Mutating an antibody Fv against bacterial fluoroacetyl-CoA thioesterase

The target is bacterial fluoroacetyl-CoA thioesterase: MLEKGLTCQSRTVVAADNTAAEMGSGDLPVFATPAMVALMENAAMRAVAAALPAGSTTVGAEMNVTHIKPSGAGAEITATAVLAEVEGRKLTFNVGARDAEGMIGEGVHIRYIVDREKFMSKVK

The starting Fv, numbered sequentially along each chain: VH: EVKLVESGGGLVQPGGSLRLSCATSGFTLSNSFMAWVRQPPGKALEWLAFIYPDDDRPTTDYSASVKGRFTISRDNSQSILYLQMNTLRAEDSATYYCARQENLFTGFAYWGQGTLVTVSA VL: QVLMTQTPLSLPVSLGDQASISCRSSQSINARLLLNNLEWYLQKPGQSPKLLIYKVSDRASGVPDRFSGSGSGTDFTLKISRVEAEDLGVYYCFQSIFAVRTFGGGTKLEIK

Predicted complex (target, then binder):
Amino acid sequence: MLEKGLTCQSRTVVAADNTAAEMGSGDLPVFATPAMVALMENAAMRAVAAALPAGSTTVGAEMNVTHIKPSGAGAEITATAVLAEVEGRKLTFNVGARDAEGMIGEGVHIRYIVDREKFMSKVK
Amino acid sequence: EVKLVESGGGLVQPGGSLRLSCATSGFTLSNSFMAWVRQPPGKALEWLAFIYPDDDRPTTDYSASVKGRFTISRDNSQSILYLQMNTLRAEDSATYYCARQENLFTGFAYWGQGTLVTVSA
Amino acid sequence: QVLMTQTPLSLPVSLGDQASISCRSSQSINARLLLNNLEWYLQKPGQSPKLLIYKVSDRASGVPDRFSGSGSGTDFTLKISRVEAEDLGVYYCFQSIFAVRTFGGGTKLEIK
């Protein structure tokens, strides 16, 4: 059942491939903001996946976040997504990320339910 | 209706162990953020442990006073939250509450009635 | 870890008075968007704590609008515009932005 409160967590460890320096989003070897965003999107996608109709998925449309604390190599990052609103095929998530010391980022993410085949048929 | 009911408190000797249970109903435990909080008689509230939603290996946090001695865990299929308390000390004597944070950016809106733990020789 | 210092420790009032309770954190606990950084709880005698305020100023469900929260940085305040008998008890502030969460020491609101 697709309902408010569905939640999931996704985890990563800060390593060379997800630092700002490696991803090109900055020049320091700290956890990249785009990597945090991707982890939050992954948590949101997974939070609702089992509740979708057969043949459906979700696609990301909007991400409004802050990244308030840096994390260095070796830090374990956890993103949490909680489904906050369902408005037809529009899904609104609260998203957060943390390291071992506490929250490092937070925000709102919007995804839309789509039919897999129909959506891909429009991607030319 | 959300319900939280603690049990497993009692008298225990220093160095002993107890496992507290928090029977939950009216919500999906696997989607919930849960905590244990204690209060020694006549004293302030003290947060002890916090557990995130997850089916496999949920993120947990502990206060310095209990880290390494206490373990928060849950059985989602039975809807029970646990606090395993090892190496108990006299200062661990308190009423122990379980509490629920419903969503990511909310507080503890739901509390159990508490269970009393007395650590005495 | 973050210390939460409440003042006063005891606050005697008459019914109908305004009441103001202070909570100071040893580190800044500001939130930028949605983070729940500062909460207020009431514990009446013989009862479990009850959530009053979260995110500094958001009232929990069923909490009367005579309760208001404010503050930022390290300084936070709970105000009760007209104290009623049901408001008596011990008030606690609580921070949850850091992994090690902490309560204040409590403020007892009692009749003069």

All structures and binding outcomes here are computed predictions, and none comes from an experiment.

1. Mutating heavy tyrosine 52 to alanine, in CDR-H2, is predicted to bind far worse than the starting design, which remains the incumbent. The tyrosine lies against target Gln9 and Arg98, and without it the Fv cannot be placed reliably on the target. A methyl group probably cannot cover those long side chains as the ring does.

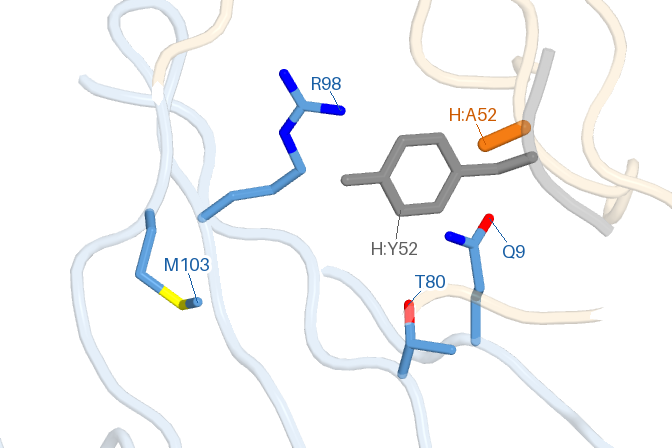
Heavy tyrosine 52 to alanine, with the old side chain in gray, the new one in orange, and target Gln9, Thr80, Arg98 and Met103 in blue. Here and below, any dashes link polar atoms that lie close in one sampled model; the text counts only contacts that most of the models share.

2. Changing light alanine 99 to serine, in CDR-L3, has a strongly negative predicted effect. Alanine rests against target Glu101, and their backbones share a hydrogen bond. The serine variant has no dependable binding geometry. Serine could make the same backbone bond, so its hydroxyl may be too bulky or too polar for this spot.

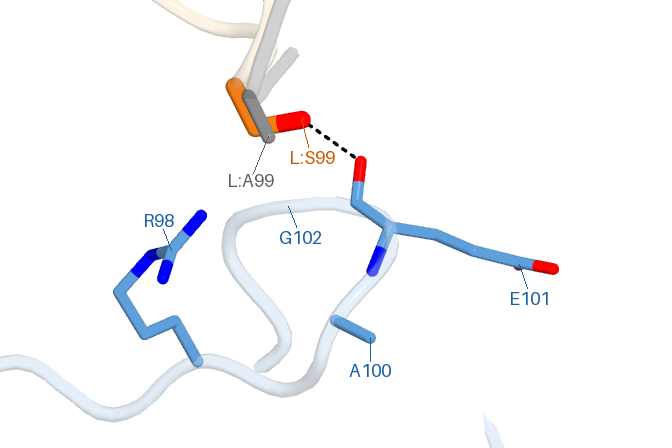
Light alanine 99 to serine, beside target Arg98, Ala100, Glu101 and Gly102.

3. With light leucine 33 to asparagine, in CDR-L1, the design ranks higher and becomes the incumbent. Leucine contacts target Val65 and Thr66 and makes a backbone hydrogen bond to target Glu106, whereas asparagine only grazes Glu106. That local loss does not explain the gain. The benefit may lie in CDR-H3, where heavy Asn103 and Leu104 now both reach target Val82.

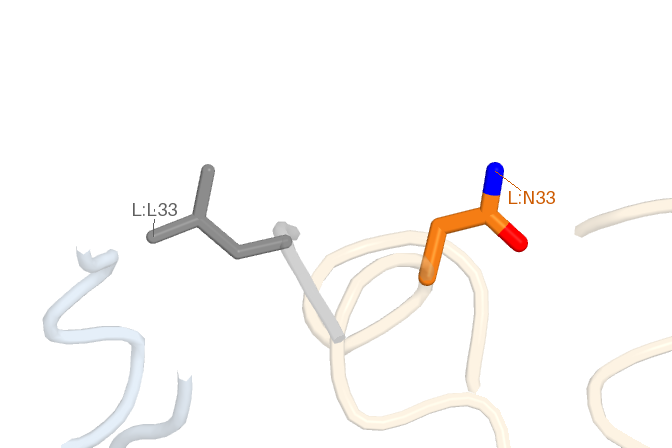
Light leucine 33 to asparagine, with no target residue near enough to draw.

4. The mutation is heavy phenylalanine 105 to isoleucine, in CDR-H3, and the modelled interface improves, so it is carried forward. Phenylalanine touches target Asn94 and Glu106. Isoleucine keeps Asn94 and trades the glutamate for target Val82, plausibly a better partner for a nonpolar side chain. The Fv also shifts, which may contribute. Heavy Pro53 moves from target Thr7 to Gln9, heavy Thr59 gains a hydrogen bond to target Thr78, heavy Asn103 replaces heavy Asn31 against target Thr7, and heavy Phe33 leaves target Val82.

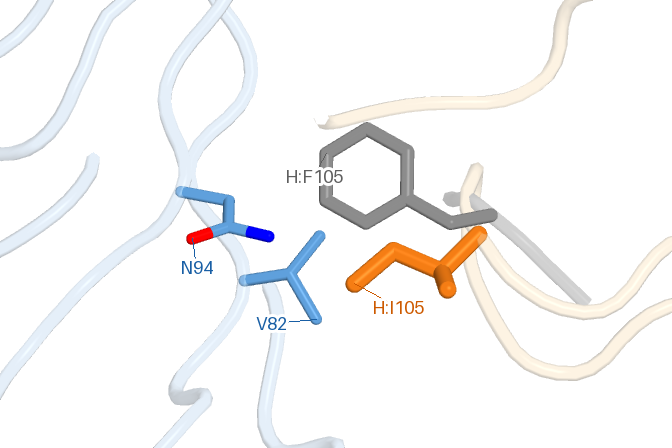
Heavy phenylalanine 105 to isoleucine, with target Val82 and Asn94.

5. Taking heavy isoleucine 105 to leucine leaves the ranking about the same, and the incumbent keeps isoleucine. Both isomers sit against target Val82 and Asn94, which suggests that this patch accepts a medium aliphatic side chain wherever it branches.

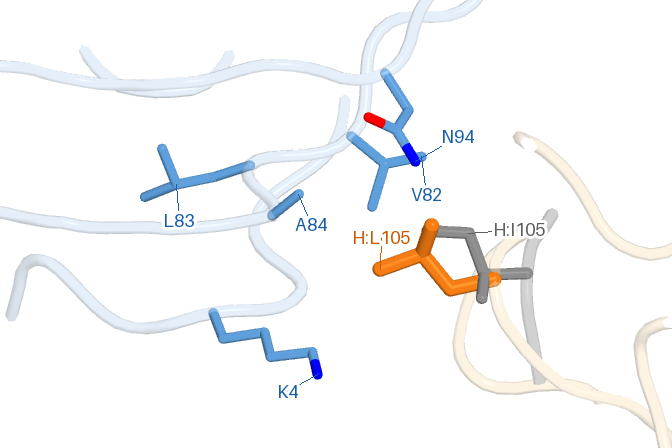
Heavy isoleucine 105 to leucine, near target Val82, Leu83, Ala84 and Asn94.

6. After light isoleucine 97 to asparagine, in CDR-L3, the design ranks far lower. Isoleucine pairs its backbone with that of target Met103 and also leans on that residue, while the variant finds no convincing placement. Nonpolar contact with the methionine may support the backbone hydrogen bond in a way that a polar amide cannot.

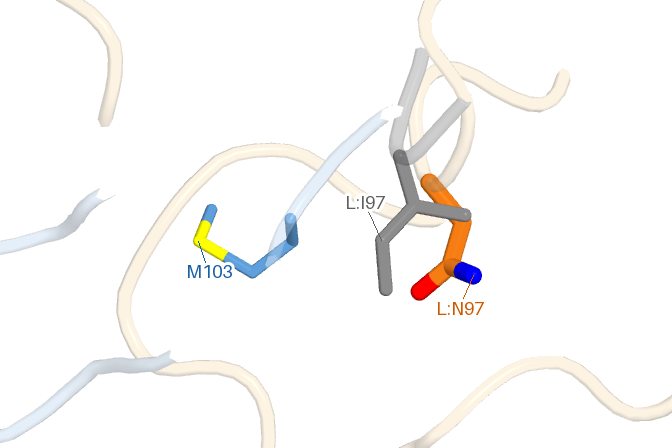
Light isoleucine 97 to asparagine, next to target Met103.

7. For heavy tyrosine 52 to glutamine, the predicted effect is large and negative. In the incumbent, this tyrosine contacts target Gln9, Thr78 and Arg98 and hydrogen bonds to the arginine. With glutamine, the arrangement of the complex becomes uncertain. Hydrogen bonding ability alone therefore seems insufficient, perhaps because a flexible amide lacks the ring's broad, rigid face.

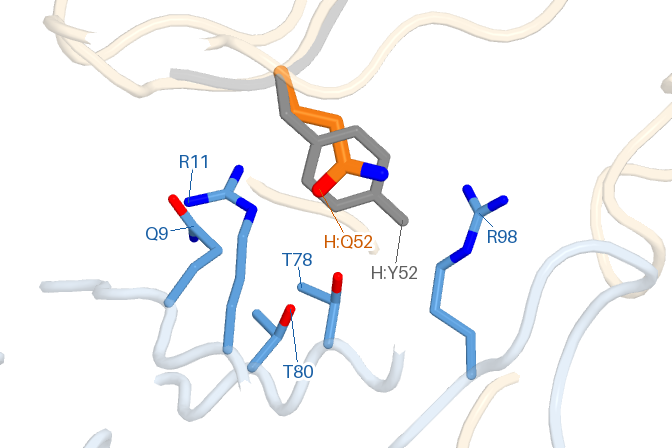
Heavy tyrosine 52 to glutamine, among target Gln9, Arg11, Thr78, Thr80 and Arg98.

8. The variant carrying light phenylalanine 98 to valine, in CDR-L3, is predicted to bind much worse. Phenylalanine only brushes target Glu101 and Gly102, while valine meets target Gly96, Ala97 and Met103 in a shifted complex. The heavy chain rearranges around target Thr7 and Gln9, and heavy Thr59 loses its hydrogen bond to target Thr78. Valine's own contacts do not explain the drop, but the ring may help hold the loop in a favorable shape.

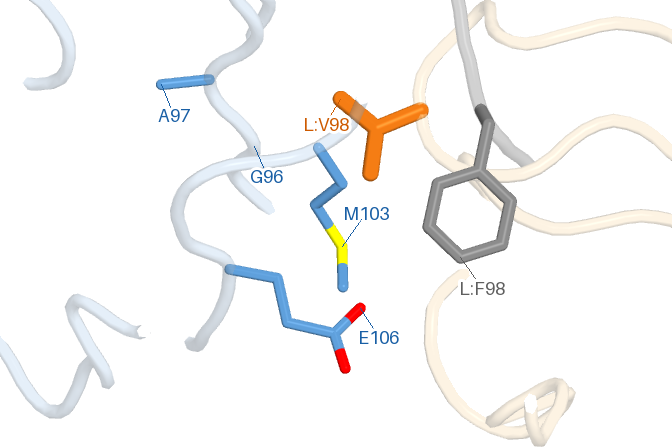
Light phenylalanine 98 to valine, with target Gly96, Ala97, Met103 and Glu106.

9. On changing light leucine 34 to proline, in CDR-L1, the modelled interface deteriorates sharply. Leucine lies across target Asn94, Glu106, Gly107 and Val108 and makes a backbone hydrogen bond to Asn94. No reliable complex emerges with proline, which lacks a backbone NH, restricts the loop and has less reach. Any of these could be responsible.

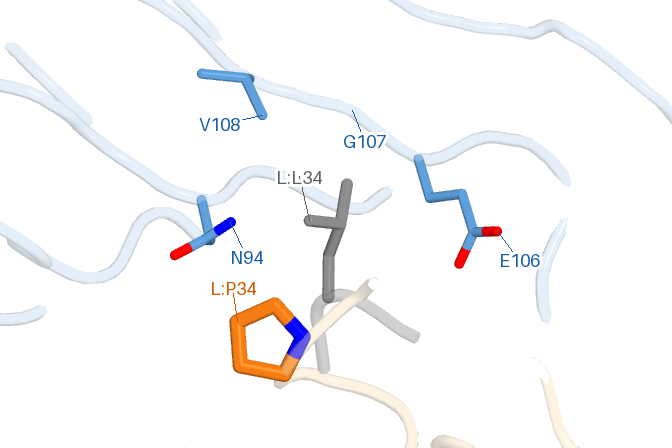
Light leucine 34 to proline, alongside target Asn94, Glu106, Gly107 and Val108.

10. Mutating heavy tyrosine 52 to tryptophan ranks far lower than the incumbent. The tyrosine's fit against target Gln9, Thr78 and Arg98 gives way to a poorly defined complex. Tryptophan is aromatic, but it is larger and has no hydroxyl. Taken with alanine and glutamine, this suggests that the site needs tyrosine's particular combination of size, shape and polarity.

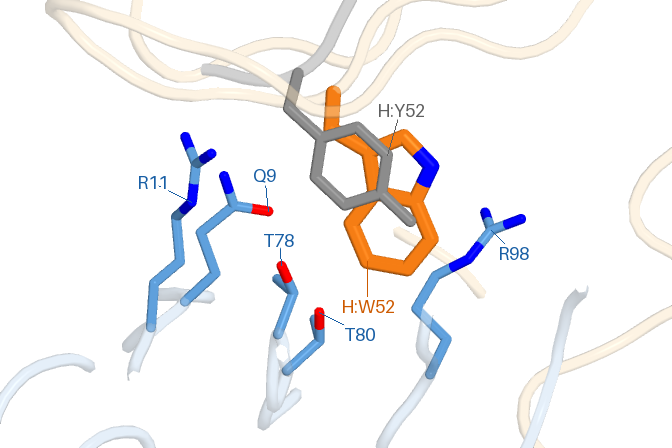
Heavy tyrosine 52 to tryptophan, among target Gln9, Arg11, Thr78, Thr80 and Arg98.

11. With light asparagine 37 to arginine, in CDR-L1, the Fv is predicted to bind better and takes over as the incumbent. Asparagine makes no consistent contact, whereas arginine lies along target Met103 and forms a salt bridge with target Glu106. Its long stem and charged tip appear well matched to this pair of nonpolar and acidic neighbors. The Fv also shifts, reversing the surrounding changes of trial 4: heavy Asn31 and Pro53 return to target Thr7, heavy Phe33 returns to target Val82, and heavy Thr59 releases target Thr78.

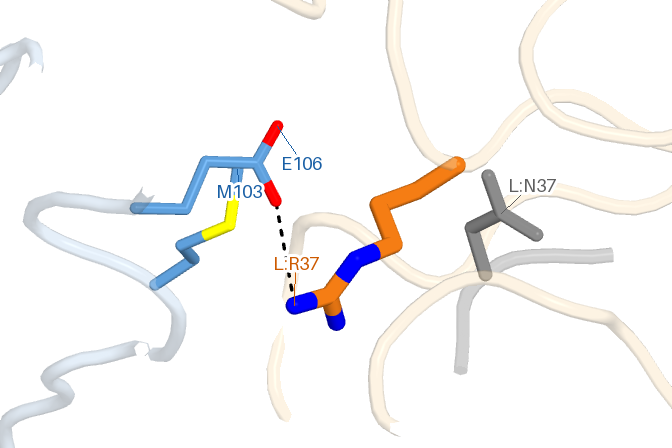
Light asparagine 37 to arginine, with target Met103 and Glu106.

12. Changing light phenylalanine 98 to tyrosine has a roughly neutral predicted effect, so phenylalanine stays. Either ring just skims target Glu101 and Gly102. Elsewhere, light Leu34 gains contact with target Thr66, and heavy Asn103 no longer rests against target Asn94. Set beside the valine result, this suggests that the aromatic ring matters and the hydroxyl makes little difference.

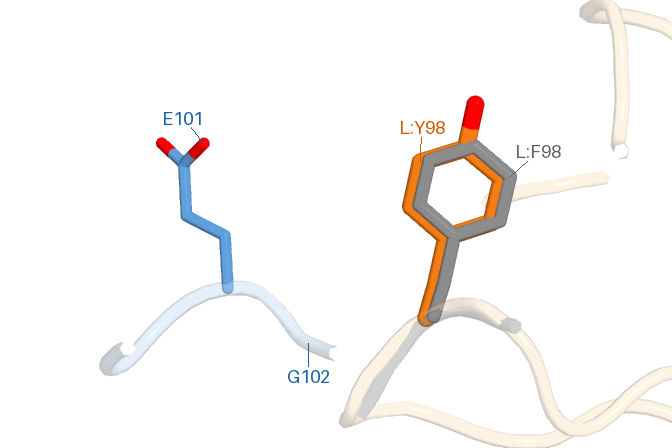
Light phenylalanine 98 to tyrosine, near target Glu101 and Gly102.

13. The mutation light alanine 99 to leucine makes the modelled interface deteriorate badly. Leucine contacts target Thr80 and Arg98, but alanine's contact and backbone hydrogen bond with target Glu101 are gone. Heavy Tyr52 also loses its hydrogen bond to target Arg98, while heavy Asn103 and Leu104 lose their packing with target Asn94 and Thr80, respectively. Since serine also fares poorly, there may be little room for anything beyond a methyl group.

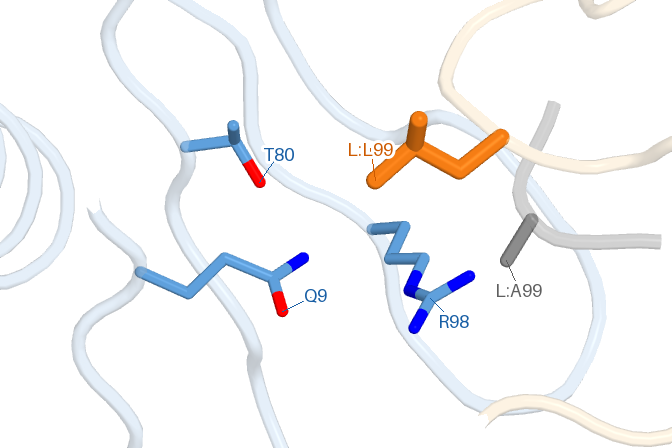
Light alanine 99 to leucine, with target Gln9, Thr80 and Arg98.

14. With light isoleucine 97 to leucine, predicted binding is about the same, and the incumbent stands. Leucine preserves the backbone hydrogen bond with target Met103 and adds packing against that residue, without a clear benefit. Given the asparagine result, nonpolar character seems more important here than exact shape.

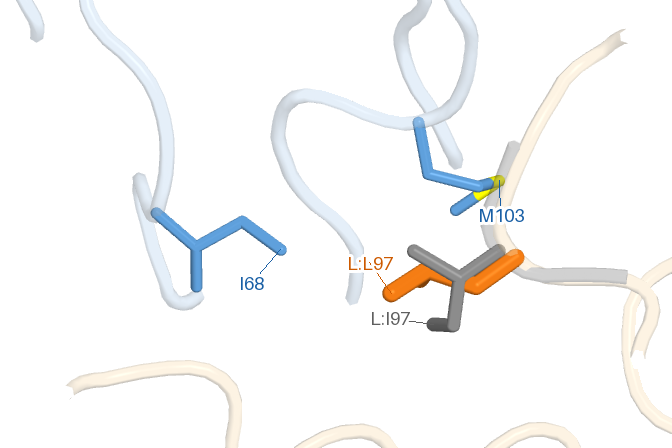
Light isoleucine 97 to leucine, beside target Ile68 and Met103.

15. Mutating heavy leucine 104 to tyrosine, in CDR-H3, ranks lower and is not kept. Leucine nestles among target Thr80, Val82, Asn94 and Val95. Tyrosine retains only Thr80 of these, reaching instead to target Gly96 and Met103 and hydrogen bonding to the backbone of target Ala97. Light Arg32 gains contact with target Ile68, while heavy Asn103 loses its packing with target Asn94. The new interactions apparently do not repay the loss of leucine's fit against the valines.

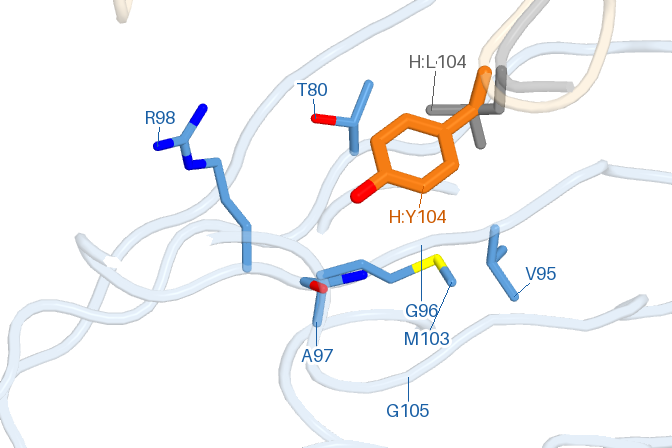
Heavy leucine 104 to tyrosine, with target Thr80, Val95, Gly96, Ala97 and Met103.

The best design overall is the incumbent from trial 11, which combines light leucine 33 to asparagine, heavy phenylalanine 105 to isoleucine and light asparagine 37 to arginine. It ranks far higher than the start, and its interface is predicted with confidence.

Its sequence: VH: EVKLVESGGGLVQPGGSLRLSCATSGFTLSNSFMAWVRQPPGKALEWLAFIYPDDDRPTTDYSASVKGRFTISRDNSQSILYLQMNTLRAEDSATYYCARQENLITGFAYWGQGTLVTVSA VL: QVLMTQTPLSLPVSLGDQASISCRSSQSINARNLLNRLEWYLQKPGQSPKLLIYKVSDRASGVPDRFSGSGSGTDFTLKISRVEAEDLGVYYCFQSIFAVRTFGGGTKLEIK

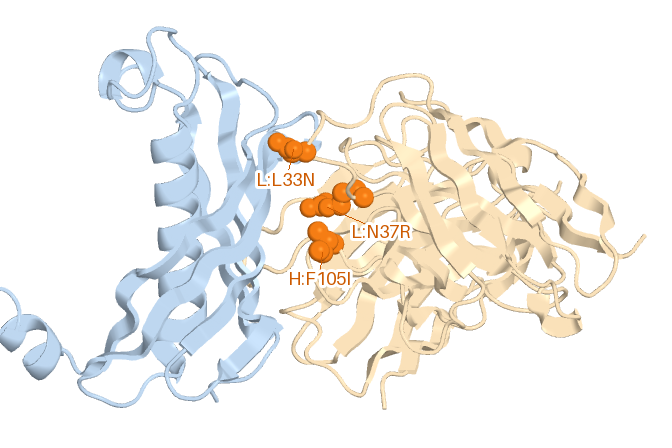
The whole final complex, with the target in pale blue, the Fv in pale orange and the side chains that differ from the start as orange spheres.

The predictions favor a binder that covers the target's exposed strands with well-fitted side chains and complements the charges among them. On the heavy chain, that means tyrosine at 52 against target Gln9 and Arg98, and leucine at 104 among target Thr80, Val82, Asn94 and Val95. At heavy 105, a medium aliphatic residue is preferred to phenylalanine, although it is not among the final design's main contacts. Heavy Asp54 and Asp61 form salt bridges with target Arg11 and Arg98, respectively, but no trial tests their importance.

On the light chain, the predictions favor arginine at 37 for target Met103 and Glu106, and asparagine over leucine at 33. CDR-L3 does best with its backbone bonded to target Met103 and Glu101, using isoleucine or leucine at light 97, an aromatic ring at light 98 and alanine at light 99.

They disfavor replacing heavy Tyr52, enlarging light Ala99, and placing asparagine at light 97, valine at light 98, proline at light 34 or tyrosine at heavy 104. New contacts at a mutated residue are a poor guide on their own, because they can come at the expense of interactions elsewhere in the interface.